Side-chain chemistry at a nanobody interface with copper resistance protein C

A binder that settles on exposed strands and loops must displace water from a mixture of apolar, polar and charged groups, and offer each a suitable partner in return. Copper resistance signal peptide protein C from Oxalobacteraceae poses this problem here for a nanobody. All structures and binding outcomes are computed, and none has been tested by experiment.

The target sequence is MFNIRNIRQIGVAALVTLVATSAFAHPSLVESTPKDNSEGPAPAKIELRFSENLTKQFSGANLIMAEMPGMGAMKMAAKIGGTDDPKVMVLTPNQPLTPGKYNVEWRAVSTDTHPITGKITFTVK

The starting nanobody is EVQLVESGGGVVQPGGSLRLSCAASGFTVSTALLYWYRQAAGIERELIARIIPDGSTKYVDSVKGRFTISRDNSENTMYLQMNSLRAEDTGLYYCAALSSDDLDLSVLFYWGQGTLVTVSS

Folding the sequences together gives this model.
Amino acid sequence: MFNIRNIRQIGVAALVTLVATSAFAHPSLVESTPKDNSEGPAPAKIELRFSENLTKQFSGANLIMAEMPGMGAMKMAAKIGGTDDPKVMVLTPNQPLTPGKYNVEWRAVSTDTHPITGKITFTVK
Amino acid sequence: EVQLVESGGGVVQPGGSLRLSCAASGFTVSTALLYWYRQAAGIERELIARIIPDGSTKYVDSVKGRFTISRDNSENTMYLQMNSLRAEDTGLYYCAALSSDDLDLSVLFYWGQGTLVTVSS
């Protein structure tokens, strides 16, 4: 069935030493607005900045309101867009977000086509 | 419904060859980003090869020159030809895909279930 792994390693700012030694380049999330694990007012838009230029055709994200008692997690409608900066992805919710916990699950595909996925979480008060 | 089904794994001697297949349904391989990953015991899954819609390919150094990724658009199938196999190539091989036709990003990356390749004498 389903073996999940324990997440043993989290937060490794560490980082960073990258090295592209003959491996594919790895896009990573550099910053976001709202910041991961933050709490604040409902954002009018959510911005994700990556370490590499994105292939926008294959990059995207879902905005998900977290699971509540008696109800599974629910995808919220949002427009996916960008800016003049090819490293930035923008989500604009179709309706103002109500108070609650939200996840943004994203997929970033660099221009050398290495894919990576990740998640940020924020709470609207 | 998107499905990826790998086949072609098996037991082979060092220096031997295998050809893996990844049959896709629910999306069109010719416009997708297609990938082969492998997972050796005790190690996280690693990307080893990819092919993009214009047909260009890329490999990690450890398989470059020995493995060839390709696709057949009429059969909607991706392949991995593996030559000069070594013991360290043993592992589960997964195909994966990202499709530009997929407007619903609730599934961020499509995976097959894997096919086992064992290189031993």
């Amino acid at each position: 069935m389903f073996n999940i792994r324990n997440i043993r390693q989290i937060g490794v700012a560490a980082l960073v030493t990258l090295v592209a030694t003959s491996a594919f380049a790895h896009p990573s999330l550099v910053e976001s607005t709202p910041k991961d694990n933050s709490e604040g007012p409902a954002p009018a838009k959510i911005e994700l900045r990556f370490s590499e230029n994105l292939t926008k055709q294959f990059s995207g994200a879902n905005l998900i309101m977290a699971e509540m008692p008696g109800m599974g997690a629910m995808k919220m409608a949002a427009k996916i867009g960008g800016t003049d900066d090819p490293k930035v992805m923008v989500l604009t919710p179709n309706q103002p977000l109500t108070p609650g916990k939200y996840n943004v699950e994203w997929r970033a595909v660099s221009t050398d086509t290495h894919p990576i996925t990740g998640k940020i979480t924020f709470t609207v008060k | 419904e998107v499905q990826l089904v790998e086949s072609g794994g098996g037991v082979v001697q060092p220096g031997g060859s295998l050809r893996l297949s990844c049959a896709a349904s629910g999306f069109t391989v010719s416009t997708a980003l297609l990938y082969w990953y492998r997972q050796a015991a005790g190690i996280e899954r690693e990307l080893i090869a990819r092919i993009i819609p214009d047909g260009s390919t890329k490999y990690v150094d450890s398989v470059k020159g020995r493995f060839t990724i390709s696709r057949d658009n009429s059969e909607n199938t991706m392949y991995l030809q593996m030559n000069s196999l070594r013991a360290e190539d043993t592992g589960l091989y997964y195909c994966a895909a990202l499709s530009s036709d997929d407007l619903d990003l609730s599934v961020l990356f499509y995976w097959g279930q894997g096919t086992l390749v064992t290189v031993s004498s």

Residues are numbered sequentially along each chain, without an antibody numbering scheme. Each step mutates the template, meaning the best binder so far.

The first step is Lys58Arg in CDR2. The starting design has no reliable pose, so the lysine's partners are unknown. Predicted binding by the variant resembles that of the template. Exchanging one positive side chain for another leaves the pose unresolved, and lysine stays.

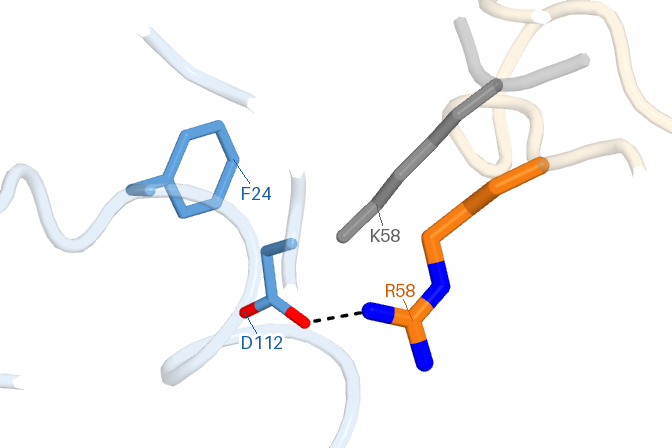
Lys58Arg with target Phe24 and Asp112, the old side chain in gray, the new in orange and target residues in blue. Throughout, dashed lines are the polar contacts of just the one model drawn; a bond that most other predictions lack is treated as absent in the text.

Consider next Ser100Tyr with Leu108Tyr, at CDR3 positions whose contacts are likewise unknown. Predicted affinity is lowered. The variant cannot be placed with confidence either, so no contact explains the loss.

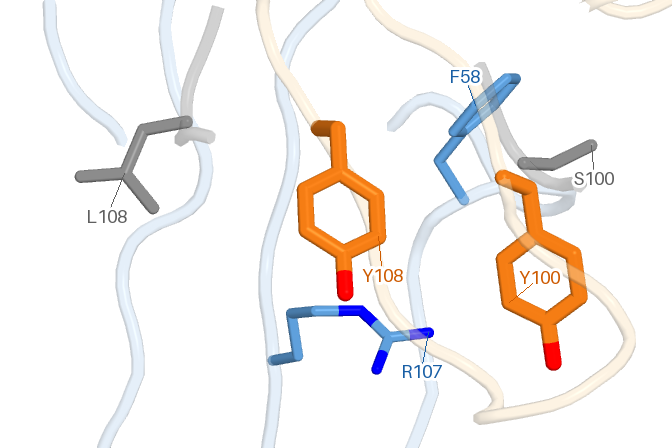
Ser100Tyr and Leu108Tyr with target Phe58 and Arg107, the old binder laid onto the new pose.

Ser99Asp and Asp101Tyr alter two more CDR3 residues without assignable partners. Swapped into the template, they boost predicted binding, and both are carried forward. A pose emerges in which Asp99 grazes target Phe58 and Arg107, while Tyr101 makes no lasting contact. Moving the negative charge may favor a useful loop conformation, but neither mutation can be credited alone.

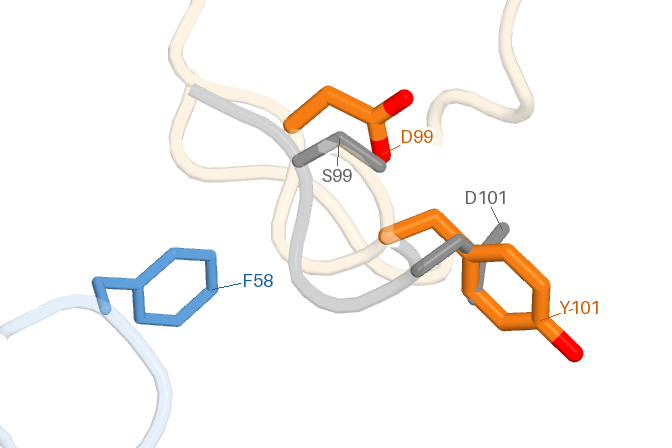
Ser99Asp and Asp101Tyr with target Phe58.

Leu98Asn replaces a CDR3 leucine lying against target Val109 and Pro115. It is expected to render the binder far less potent. The pose becomes uncertain, probably because a polar amide, although close to leucine in size, is costly to bury against apolar groups.

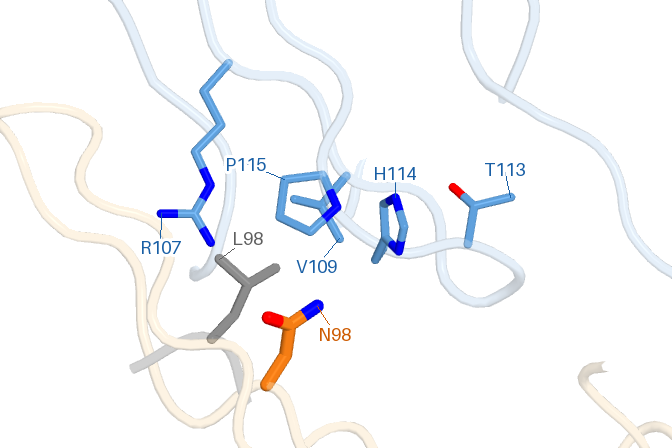
Leu98Asn with target Arg107, Val109 and Pro115.

Leu33Phe enlarges a CDR1 residue that rests on target Phe58. Its effect on computed binding is a large reduction. No dependable pose remains. Aromatic rings can pair favorably, but this space may be unable to accommodate a second one.

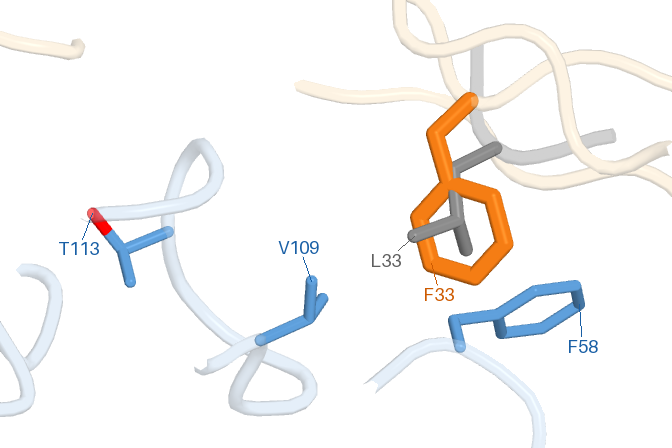
Leu33Phe with target Phe58, Val109 and Thr113.

Tyr59Leu and Ser100Pro come together. Tyr59 in CDR2 only brushes target Phe24, whereas Ser100 hydrogen-bonds to target Gln57 and lies against it and Phe58. Predicted binding surpasses that of the template, and both mutations are kept. Leu59 has no stable partner, and Pro100 rests on target Phe58. The pose shifts, so that binder Tyr35, Leu47 and Ile52 meet target Pro115, His114 and Thr113, respectively, while binder Leu105 and Val107 lose contacts with target Arg107. Proline may stiffen CDR3 in favor of this arrangement, although its contribution is not isolated.

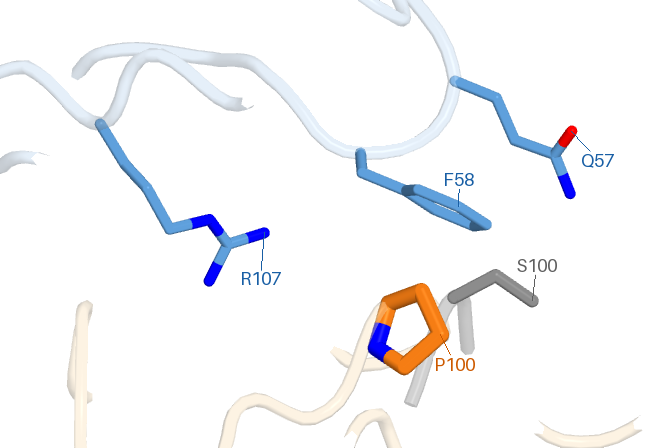
Ser100Pro with target Gln57, Phe58 and Arg107.

Consider Leu33Ile, where the leucine now touches target Phe58 and Thr113. Modelled affinity is lowered. Isoleucine keeps both partners and binder Leu98 gains contact with target Phe58, but binder Asp104 loses its backbone hydrogen bond to target Lys75. Branching nearer the main chain may subtly change how the binder sits.

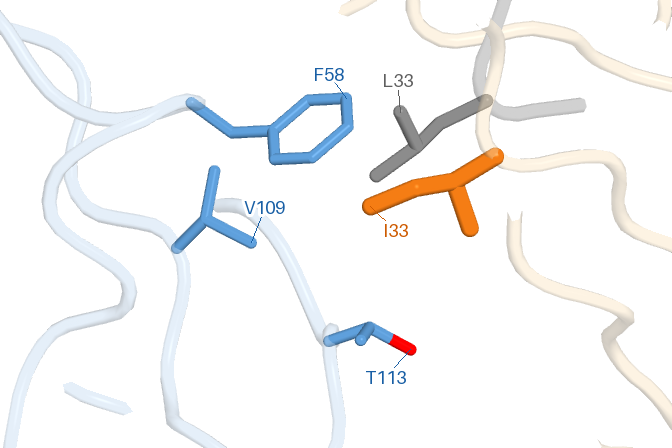
Leu33Ile with target Phe58, Val109 and Thr113.

Lys58Arg returns alongside Leu105Ala. Lys58 lies on target Phe24 and forms a salt bridge with Asp112; Leu105 in CDR3 covers target Gly60 and Ala61 and makes a backbone hydrogen bond to Asn62. Introduced into the template, the pair impairs predicted binding. Arginine keeps the lysine's contacts and adds a hydrogen bond to the backbone of target Ala23, and binder Asp104 gains a salt bridge with target Lys75. Ala105, however, retains only the backbone bond, and binder Leu108 parts from target Glu105 and Thr117. The lost packing plausibly outweighs the polar gains.

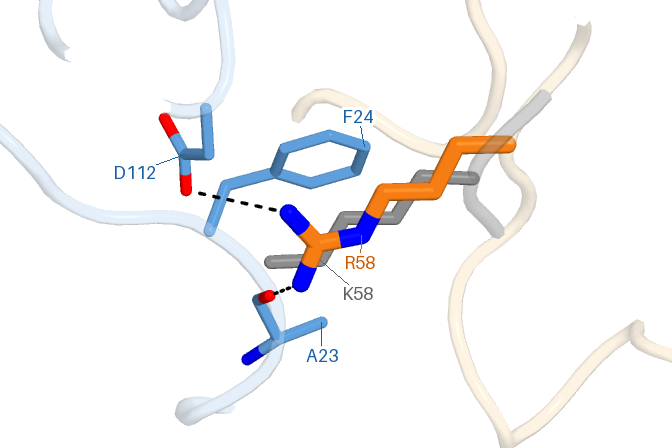
Lys58Arg with target Ala23, Phe24 and Asp112.

Leu108Gly removes a side chain lying across target Glu105 and Thr117, at a residue whose backbone hydrogen-bonds to target Arg107. The mutation is predicted to make the binder less potent. Only the backbone bond survives, which suggests that covering the strands matters, though glycine may also loosen the loop.

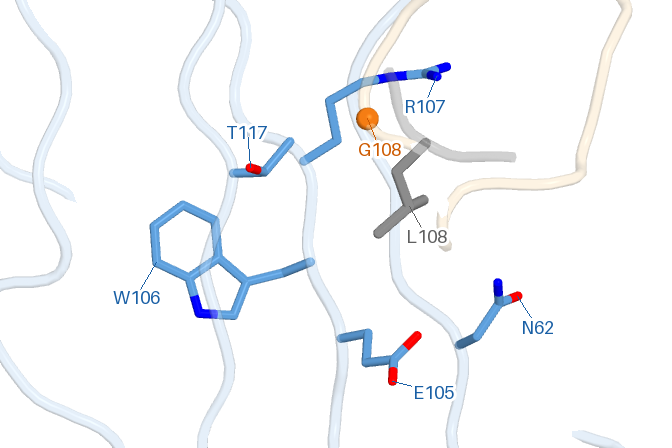
Leu108Gly with target Glu105, Trp106, Arg107 and Thr117.

Leu33Val with Leu108Asp shortens the residue on target Phe58 and Thr113 and puts a charge on the one over target Glu105 and Thr117. The computed effect on binding is a large reduction, and the binder can no longer be reliably placed. Repulsion between aspartate and target Glu105 could compound a poorer fit by valine, but the two effects cannot be separated.

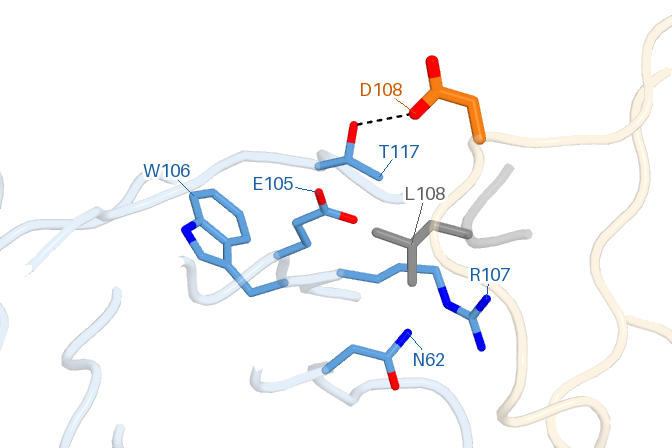
Leu108Asp with target Glu105, Trp106, Arg107 and Thr117.

Leu98Tyr changes a leucine that, since the pose shifted, contacts target Arg107 and Pro115. Predicted binding trails that of the template. The pose is uncertain, but together with the asparagine result this suggests a need for moderate size as well as apolar character.

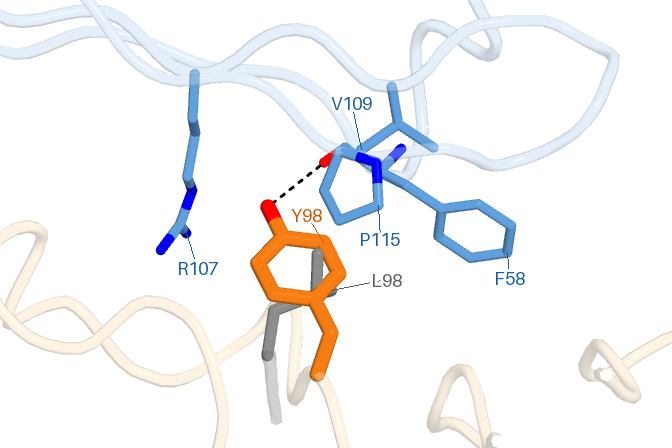
Leu98Tyr with target Phe58, Arg107, Val109 and Pro115.

Consider Leu105Ile, at the residue covering target Gly60 and Ala61. Predicted affinity falls. Isoleucine lies instead against target Asn62 and Ile64, and the backbone hydrogen bonds to target Asn62 and, from binder Asp104, to target Lys75 disappear. Leucine's shape seems better suited to the surface left open by two small residues.

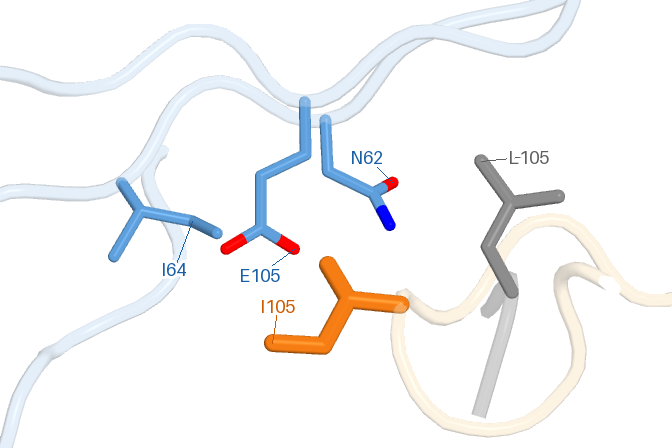
Leu105Ile with target Asn62, Ile64 and Glu105, the old binder laid onto the new pose.

Leu98Asp and Phe109Leu alter two CDR3 residues that touch target Pro115, the first also touching target Arg107. Placed in the template, they severely impair modelled binding and leave no trustworthy pose. Aspartate might in principle pair with the arginine, but a penalty for burying it would agree with the earlier asparagine result. This step alone cannot apportion the loss.

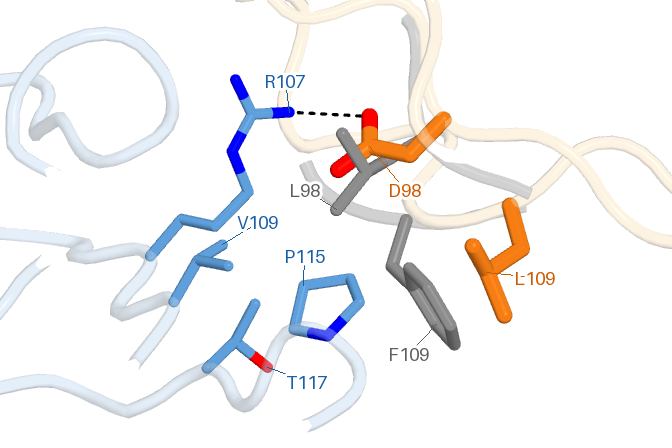
Leu98Asp and Phe109Leu with target Arg107, Val109, Pro115 and Thr117.

Leu33Ile is next paired with Arg50Met. Leu33 contacts target Phe58 and Thr113, while Arg50 in CDR2 lies against target Phe24 and hydrogen-bonds to Thr113. The pair is expected to render the binder less potent, and its placement is unresolved. Methionine cannot donate arginine's hydrogen bond, but Leu33Ile is unfavorable by itself, so the cost of Arg50Met remains unclear.

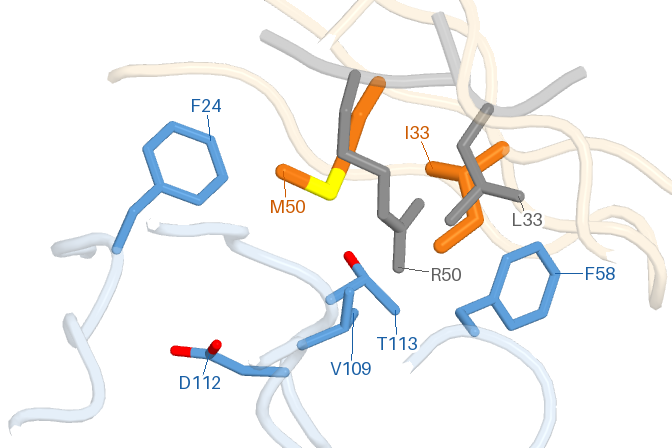
Arg50Met and Leu33Ile with target Phe24, Phe58, Asp112 and Thr113.

Phe109Leu is then made alone, replacing the ring that rests on target Pro115. Its effect on predicted binding is a large improvement, and it joins the template. Leucine touches the same proline, so the contacts do not explain the gain; a smaller side chain may simply fit more easily. The earlier loss with this mutation now points to its companion, Leu98Asp.

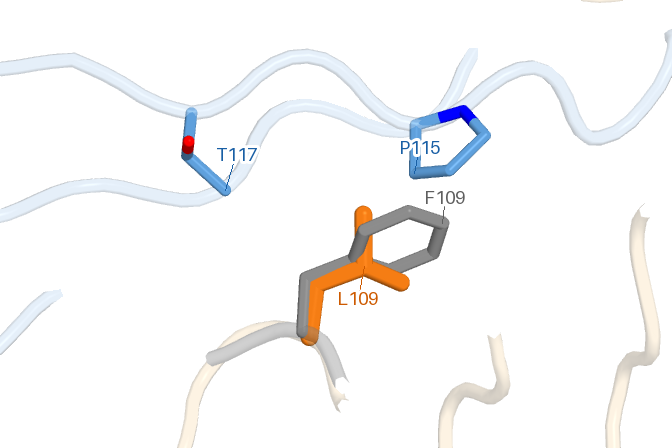
Phe109Leu with target Pro115 and Thr117.

Leu33Arg and Leu105Ile replace one leucine on target Phe58 and Thr113 and another on target Gly60 and Ala61. Predicted binding trails that of the template by a wide margin, with no credible pose. Burying a long, charged side chain at position 33 probably adds to the penalty already seen for Leu105Ile.

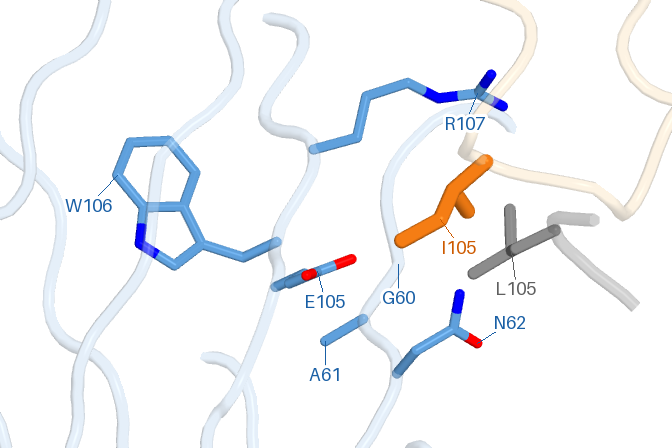
Leu105Ile with target Gly60, Ala61 and Asn62.

The best design overall carries Tyr59Leu, Ser99Asp, Ser100Pro, Asp101Tyr and Phe109Leu. Its predicted binding is far better than that of the start, and its interface is modelled with moderate confidence.

Its sequence is EVQLVESGGGVVQPGGSLRLSCAASGFTVSTALLYWYRQAAGIERELIARIIPDGSTKLVDSVKGRFTISRDNSENTMYLQMNSLRAEDTGLYYCAALDPYDLDLSVLLYWGQGTLVTVSS

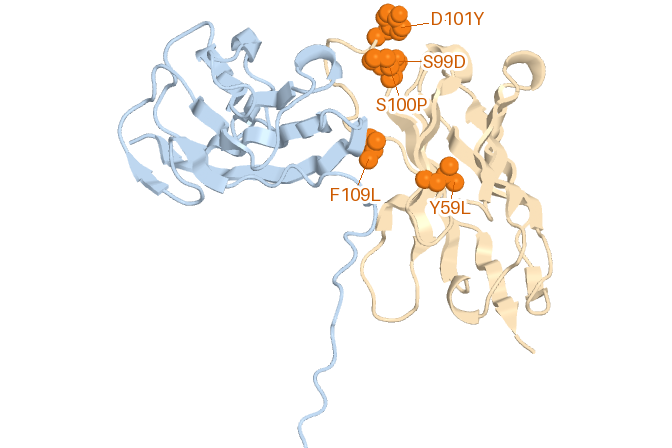
The whole final complex, with the target in pale blue, the binder in pale orange and side chains that differ from the start as orange spheres.

The predictions favor a binder that covers this site with aliphatic side chains of particular shape. Leucine is the preferred residue among those tried at binder position 33, against target Phe58 and Thr113; at 98, against target Arg107; at 105, over target Gly60 and Ala61; at 108, across target Glu105, Trp106, Arg107 and Thr117; and at 109, on target Pro115. Binder Pro100 also meets target Phe58, although it is favored only as part of a pair, as are Leu59, Asp99 and Tyr101.

In the model, polar contacts accompany this packing. Binder Asp104, Leu105 and Leu108 make backbone hydrogen bonds to target Lys75, Asn62 and Arg107, respectively. Binder Tyr35 and Arg50 hydrogen-bond to target Thr113, and the positive charge at binder position 58 pairs with target Asp112, while binder Leu47, Arg50, Lys58 and Val60 gather around target Phe24.

The predictions disfavor polar or charged replacements for the contact leucines, aromatic rings at binder positions 33, 98 and 109, isoleucine at 33 or 105, and truncation at 108 and probably 105. They favor preserving close apolar packing, even when a variant offers an extra hydrogen bond or salt bridge in exchange.